# A minibinder against AAEL005216-PA

## The covered surface

The binder covers a largely helical surface of AAEL005216-PA, a protein from Aedini mosquitoes. A stretch of helix with exposed nonpolar side chains runs between charged and polar residues, with loops alongside. The binder, 93 residues long, faces it with its second and third helices.

Target sequence: MFRVPSKLSTLAAGSCLSKRGLVDLAKLSSLVDIKPEVRDALTKAPQSVVALESTIITHGMPYPQNLETALEVEQIVRQKGAIPATIGVVNGRVKVGVTSDELKVLARVDKESTLKTSRRDLAYVVSRKLNGGTTVAGTLVVASMVGIRIFATGGVGGVHRGGEHSLDISADLIELGRSPVAVVSSGVKSILDIPRTLEYLETQGVCVASYQCPDMEFPAFYFPTSGCKANCNLNNPVEAAELLSANNSLGLQSGFLIGVPLPEEHAIDRKLIEDATEQALSDAGQNAVGGKEMTPFVLAAISLHTKGRSLESNIALVKNNASVAAEIAVELARLENGGGAAKSGSQRAPVS

Starting binder sequence: GSGEAEEEAERLKRRFLTAFLKMARKLKKGKMTEGDLMELKAAYIAWARTMDDDDPEFQYLYRLMIRLLAFFAKGIDEDEYDELLEEIAEAAQ

The two are predicted to dock like this:
Amino acid sequence: MFRVPSKLSTLAAGSCLSKRGLVDLAKLSSLVDIKPEVRDALTKAPQSVVALESTIITHGMPYPQNLETALEVEQIVRQKGAIPATIGVVNGRVKVGVTSDELKVLARVDKESTLKTSRRDLAYVVSRKLNGGTTVAGTLVVASMVGIRIFATGGVGGVHRGGEHSLDISADLIELGRSPVAVVSSGVKSILDIPRTLEYLETQGVCVASYQCPDMEFPAFYFPTSGCKANCNLNNPVEAAELLSANNSLGLQSGFLIGVPLPEEHAIDRKLIEDATEQALSDAGQNAVGGKEMTPFVLAAISLHTKGRSLESNIALVKNNASVAAEIAVELARLENGGGAAKSGSQRAPVS
Amino acid sequence: GSGEAEEEAERLKRRFLTAFLKMARKLKKGKMTEGDLMELKAAYIAWARTMDDDDPEFQYLYRLMIRLLAFFAKGIDEDEYDELLEEIAEAAQ
Repeated sequence: MFRVPSKLSTLAAGSCLSKRGLVDLAKLSSLVDIKPEVRDALTKAPQSVVALESTIITHGMPYPQNLETALEVEQIVRQKGAIPATIGVVNGRVKVGVTSDELKVLARVDKESTLKTSRRDLAYVVSRKLNGGTTVAGTLVVASMVGIRIFATGGVGGVHRGGEHSLDISADLIELGRSPVAVVSSGVKSILDIPRTLEYLETQGVCVASYQCPDMEFPAFYFPTSGCKANCNLNNPVEAAELLSANNSLGLQSGFLIGVPLPEEHAIDRKLIEDATEQALSDAGQNAVGGKEMTPFVLAAISLHTKGRSLESNIALVKNNASVAAEIAVELARLENGGGAAKSGSQRAPVS
Repeated sequence: GSGEAEEEAERLKRRFLTAFLKMARKLKKGKMTEGDLMELKAAYIAWARTMDDDDPEFQYLYRLMIRLLAFFAKGIDEDEYDELLEEIAEAAQ
């Protein structure tokens, strides 16, 4: 990072704008709690931390799959050598690294007091001392506050069907445009308008990348292909780390969407999902479900139609994306901290 | 054996229908949360996997679930919802 001379702080002081990812944790609001393991990582190697959203726990999966998945995802991140930080709000406190006990509470909390929490909801949830499952947008806000660079999720929100007229567009897209965080996902959540979502992200200055897809094919959540192309392709975690490091060095505040296709062994039959989607849309029409209620209804109906197969694939892609995100985080930390320390030479003892 | 599978399917059906009626009553009172819906869906899925798609009972209960999802999303018209609740209660007998 910062191929500055051996005294990084000295040379970088005159051009520190390129180091906006350095966060003074002592100056954070007293309303933000950072789990000790995460705080240590943020102090020593913030690149090694992988943010995780909590809406999947509170609103995205049934008990006990929600808790089991959350724990497994954190373990995957650890096994790859990175530090997981599940982000949420517990009793009005913003948590960066929800503990295992807090995960259990969020998984089974009285849902009447737990809010789906985007940027616009954070102040309310905090002021009223409520619990909140952070959306991709809410997670990006908090990750940016503490200098986290990498975030793993299943899929991001997007432009909803008819959104070019209704302006029904997820806050996730705006936050991607102003959070210097790379979101590793299997693309956009099912049934959203992928082409228009990618156009919106382009307008926001978000770099959209495919992962290990030389044709730059962007995934379609349950399917490895959408028919849409990314801006670039990343062949491995090293290339991803180099891209993220360059963005930080340029002082750019926009984020990345890295599309990781679901591995074939976990894919649902395309015909099954297409049939479930068609049926769910028909059901919405027959039951007069429309507007902003359309997407949640259709996703739930697909789950019923597939007898939970869509849930299983969602779990698989979340786990895979967490693994990829962790590999990128490790390489980014090595590139920006190990490389800098190694090139300075002052702190690294010869061990041969 | 198949006898154990049939007993498990019946157990899962009773668990699903008990939850279904309970949650349908909660929804009428305006007390059903998204978490409640997630729990109901889990019970449905466990039972639904024991059923053939062509089974008329499966298709009927699937349709009742879709109607409950719709009311959860858009809100309740009491007359239409009472009809759904009655159908769920009859199925749970």

All structures and effects described here are computational predictions, and none has been confirmed by experiment. Changes are always made to the binder, and each trial is built on and compared with the incumbent, the best design so far.

## The second helix and its flanking loops

Trial 1 combines Lys41Arg, Ala42Met, Ile45Gly and Ala70Tyr, and predicted affinity falls. Arg41 trades packing on target Leu304 for contact with Ala300 and a hydrogen bond to Ser303, while Met42 reaches target Gln65. Gly45 gives up the isoleucine's packing on target Lys307 and Gly308, and Tyr70 loses the alanine's contact with target Phe297. Lost packing may be the cost, although no change is isolated.

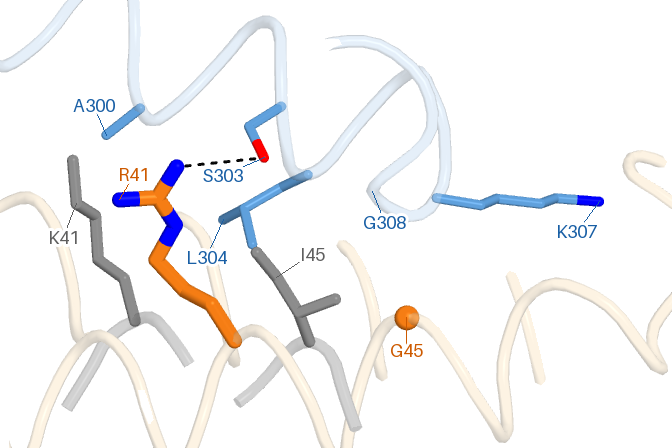
Lys41Arg and Ile45Gly near target Ala300, Ser303, Leu304 and Lys307, with old side chains gray, new ones orange and target residues blue. Dashes in these pictures mark polar contacts in a single prediction; the text counts only contacts that most of the models share.

In trial 2, Lys31Ile with Met38Tyr is predicted to be tolerated, with no gain. Position 31 loses only a glancing contact with target Glu112. Tyr38 rests on target Pro64, whereas the methionine lies against Met61 and Pro62, so one nonpolar contact may substitute for another.

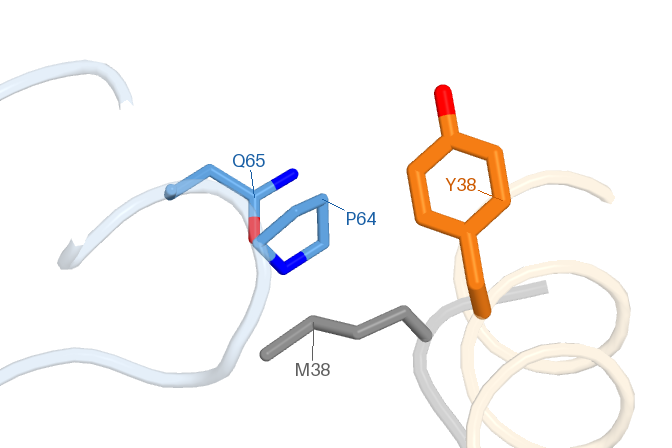
Met38Tyr near target Pro64 and Gln65, with the old binder laid onto the new pose.

Trial 3 introduces Glu34Gln and Met51Gln, leaving predicted affinity level. Residue 34 moves from target His59 to Lys111. Residue 51 keeps its hydrogen bond to target Lys307, which uses the binder's backbone and so needs no particular side chain.

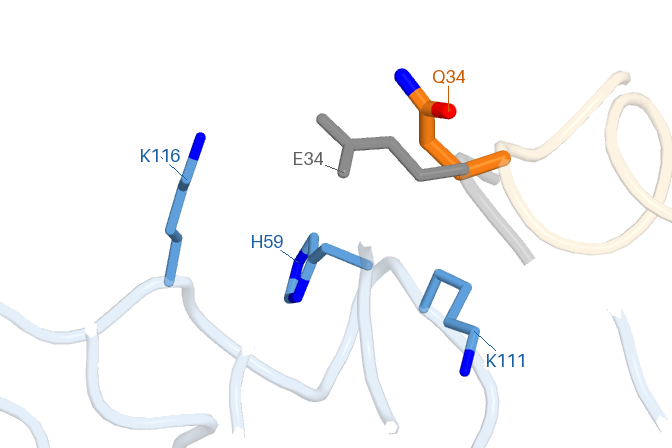
Glu34Gln with target His59, Lys111 and Lys116.

## The far end of the third helix

Trial 4 pairs Glu34Gln with Ala73Leu and is predicted to bind about as well as the incumbent. The alanine touches only target Glu293, whereas leucine also covers Pro296 and Phe297. However, Gln34 finds no lasting partner and binder Leu69 slips off target Leu304, which may offset the added packing.

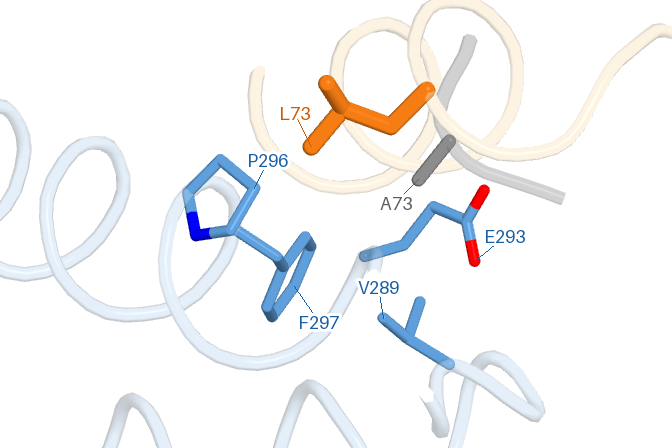
Ala73Leu with target Val289, Glu293, Pro296 and Phe297.

The set in trial 5, Arg49His, Met65Leu, Leu69Lys and Ala70Met, is predicted to destabilize the complex. His49 still holds target Lys307 but lacks the arginine's salt bridge to Glu312. Lys69 brings a charge to a nonpolar patch, keeping target Ala300 and losing Phe297 and Leu304. Leu65 stays on target Leu304, and Met70 adds contact with target Asp283. The whole pose shifts, making the cause hard to assign.

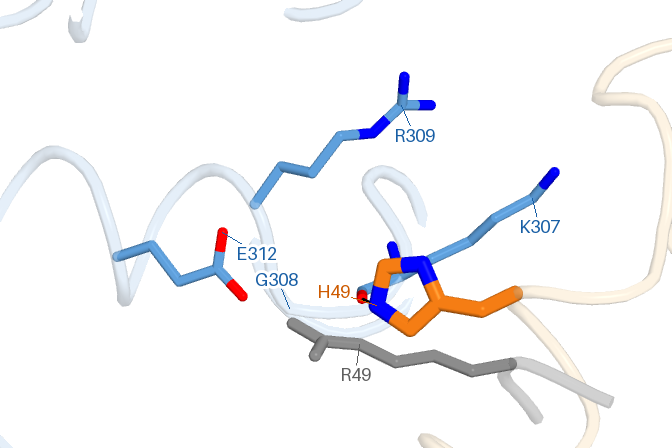
Arg49His with target Lys307, Gly308, Arg309 and Glu312.

With Lys31Arg, Ala42Asp, Ala73Asn and Lys74Met in trial 6, predicted affinity holds steady. Arg31 has no stable contact, and Asp42 and Asn73 only brush the target. Met74 exchanges the lysine's hydrogen bond to the backbone of target Asn287 for packing on Val289 and Glu293, possibly an even trade.

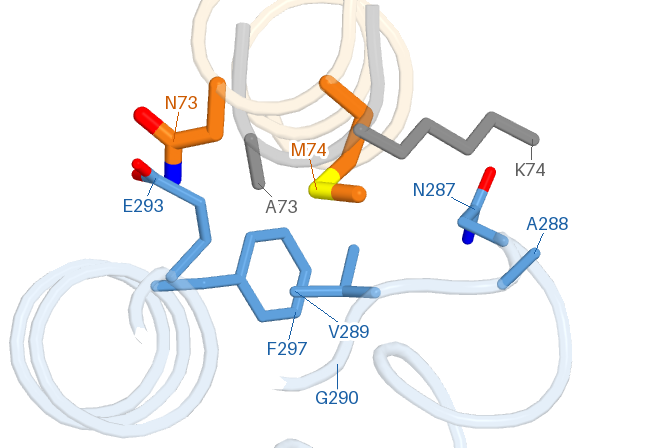
Lys74Met and Ala73Asn near target Asn287, Val289, Glu293 and Phe297.

## Around target Lys307 and Phe297

Trial 7, comprising Glu34Arg, Arg49Lys, Phe58Tyr and Arg63Tyr, is predicted to be neutral. Lys49 loses the hydrogen bond to the backbone of target Lys307 but preserves the salt bridge to Glu312, suggesting that either positive side chain can serve. Arg34 and Tyr58 keep their predecessors' contacts with target His59 and Lys307, respectively, and position 63 stays clear of the target.

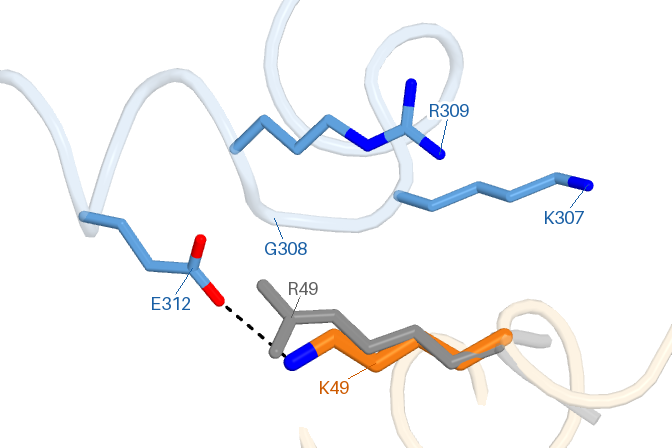
Arg49Lys with target Lys307, Gly308, Arg309 and Glu312.

Trial 8 makes Ala48His and Leu69Met, a pair predicted to be damaging. Met69 reproduces the leucine's contacts with target Phe297, Ala300 and Leu304. His48 gains a hydrogen bond to the backbone of target Leu304, displacing one from binder Tyr44, but the backbones of binder residues 48 and 51 no longer bond to target Lys307. A bulky residue at 48 may prevent the close approach that those bonds need.

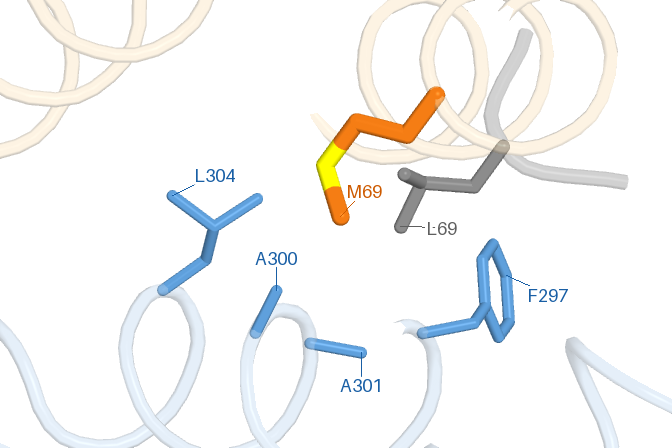
Leu69Met with target Phe297, Ala300, Ala301 and Leu304.

In trial 9, Ile45Gln and Ala73Glu leave predicted binding essentially unchanged. Gln45 packs on target Lys307 and Gly308 as isoleucine does, so a medium-sized polar side chain appears adequate. Glu73 extends over target Pro296 and Phe297, with no net penalty evident despite the like charge of neighboring target Glu293.

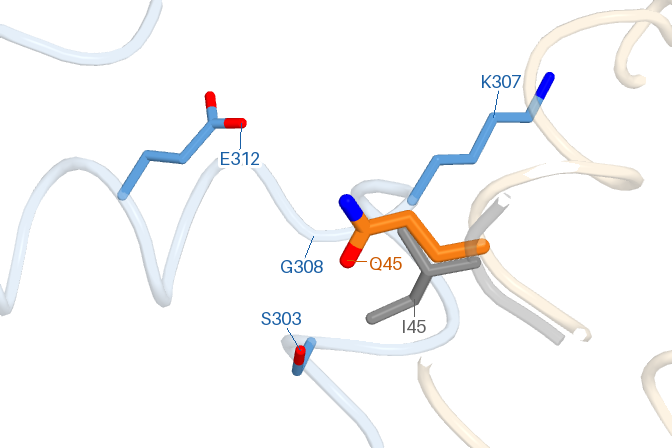
Ile45Gln with target Ser303, Lys307, Gly308 and Glu312.

Trial 10 shrinks two side chains through Phe58Val and Leu69Ser, and the result is predicted to be tolerated. Val58 no longer reaches target Lys307, and Ser69 keeps Phe297 while losing Ala300 and Leu304. New packing by binder Lys41 on target Ala300 and binder Tyr62 on target Gln279 may compensate, but the contacts do not fully explain the tolerance. The starting design is still the incumbent.

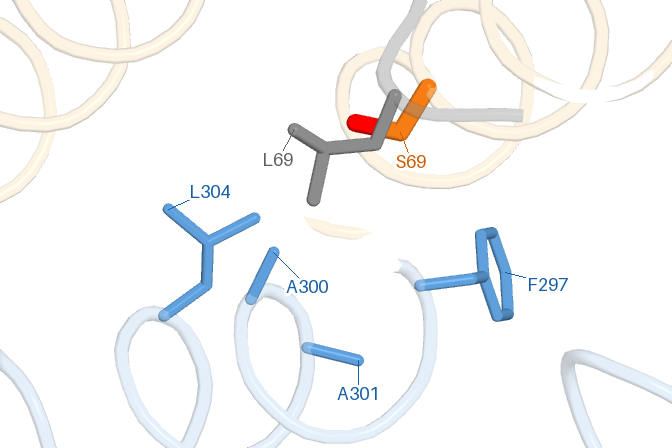
Leu69Ser with target Phe297, Ala300, Ala301 and Leu304.

## The target loops and the neighboring helix

Trial 11 combines Glu34Gln, Asp36Glu, Glu39Gln and Ala73Leu, and predicted affinity rises. Gln34 adds a hydrogen bond to the backbone of target His59. Position 39, previously unengaged, packs on target Tyr63 and bonds to its backbone. An amide can donate a hydrogen bond to a backbone carbonyl, which a charged glutamate cannot. Leu73 again covers target Glu293, Pro296 and Phe297, while Glu36 has no steady contact.

Because Glu34Gln and Ala73Leu together are neutral in trial 4, the gain appears to need the additions at 36 and 39, with Gln39 the likelier contributor. All four changes pass into the new incumbent.

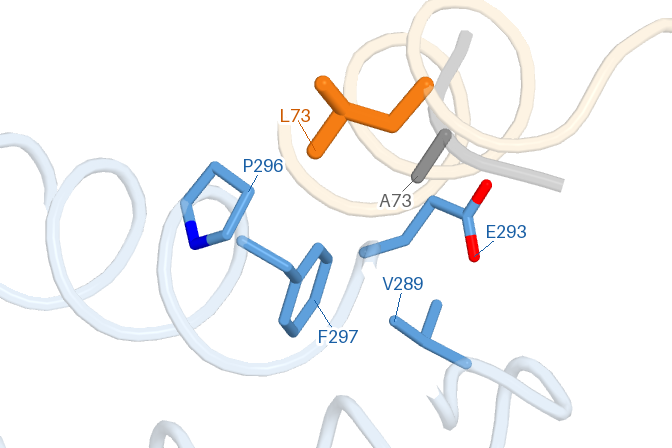
Ala73Leu with target Val289, Glu293, Pro296 and Phe297.

Trial 12 adds Met38Tyr and Ala48Leu, and the design is predicted to bind worse. Tyr38 keeps target Pro62 but loses Met61. Leu48 still packs on target Lys307, yet its backbone hydrogen bond disappears, as does binder Phe58's contact with that lysine. Since Met38Tyr is tolerated in trial 2 and His48 loses the same bond in trial 8, bulk at 48 is the more probable cause.

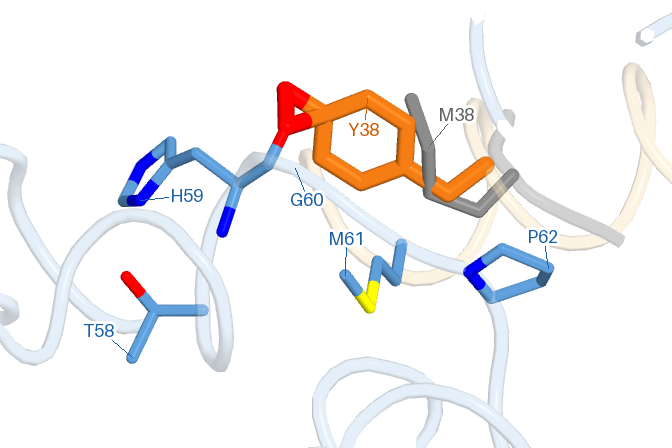
Met38Tyr near target His59, Gly60, Met61 and Pro62.

In trial 13, Gln39Tyr, Ile45Trp, Ala70Tyr and Leu73Lys are predicted to destabilize the complex severely. Tyr39 loses both the packing and the hydrogen bond with target Tyr63. Trp45 stays on target Lys307 and Gly308, but binder Ala48 loses its backbone bond to that lysine, perhaps through crowding. Tyr70 again forfeits target Phe297, and Lys73 exchanges packing on target Pro296 and Phe297 for a salt bridge to Glu293. Several sites suffer at once, so no single change can be blamed.

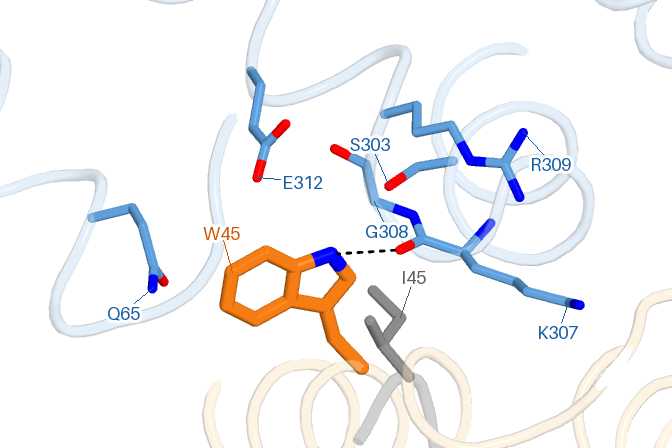
Ile45Trp near target Gln65, Ser303, Lys307, Gly308 and Glu312.

Trial 14 introduces Lys41Met and Leu68Phe, which together are predicted to be advantageous. The lysine packs on target Leu304 alone, whereas methionine covers Ala300 as well. An uncharged, flexible side chain plausibly suits this nonpolar patch, although an indirect effect of Phe68, which has no steady target contact, cannot be excluded. Elsewhere, binder Glu36 gains a backbone hydrogen bond with target Val109 and packs on Asp110, and binder Gln39 reaches target Pro62. Both changes are kept.

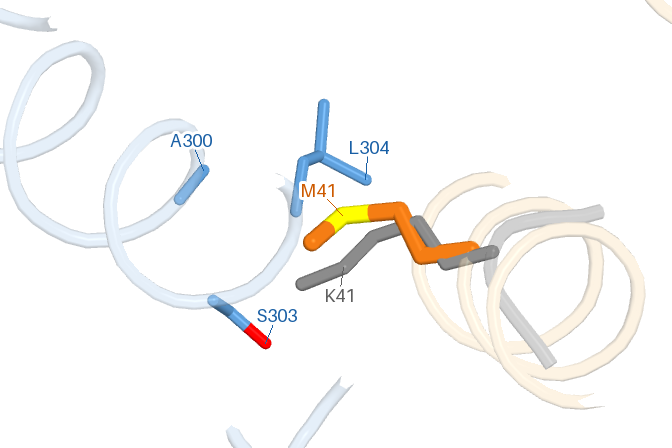
Lys41Met with target Ala300, Ser303 and Leu304.

## The assembled interface

The best design is that of trial 14, carrying Glu34Gln, Asp36Glu, Glu39Gln, Lys41Met, Leu68Phe and Ala73Leu. It is predicted to bind far better than the starting design, and its interface is modelled with confidence.

Final binder sequence: GSGEAEEEAERLKRRFLTAFLKMARKLKKGKMTQGELMQLMAAYIAWARTMDDDDPEFQYLYRLMIRFLAFFLKGIDEDEYDELLEEIAEAAQ

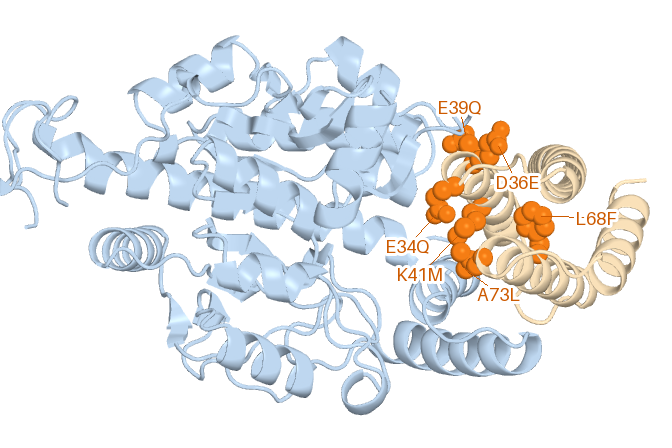
The whole final complex, with the target pale blue, the binder pale orange and side chains that differ from the start as orange spheres.

The predictions favor nonpolar cover for the target helix bearing Phe297, Ala300 and Leu304, supplied by binder Met41, Tyr44, Met65, Ile66, Leu69 and Leu73. Positions 69 and 73 show some latitude, but lysine at either appears only in designs predicted to bind worse. At the target loop around His59 to Tyr63, the predictions favor glutamines at binder positions 34 and 39, hydrogen-bonding to the backbone, with Met38 packed between them.

Near target Lys307, the favored binder has alanine at 48, a medium-sized side chain at 45, Asp53 pairing with that lysine, and a positive residue at 49 facing target Glu312. Alanine is also favored at 70, against target Phe297. Although these changes are only tried in combination, the predictions argue against enlarging binder positions 48 or 70, placing glycine or tryptophan at 45, or giving up the amide at 39.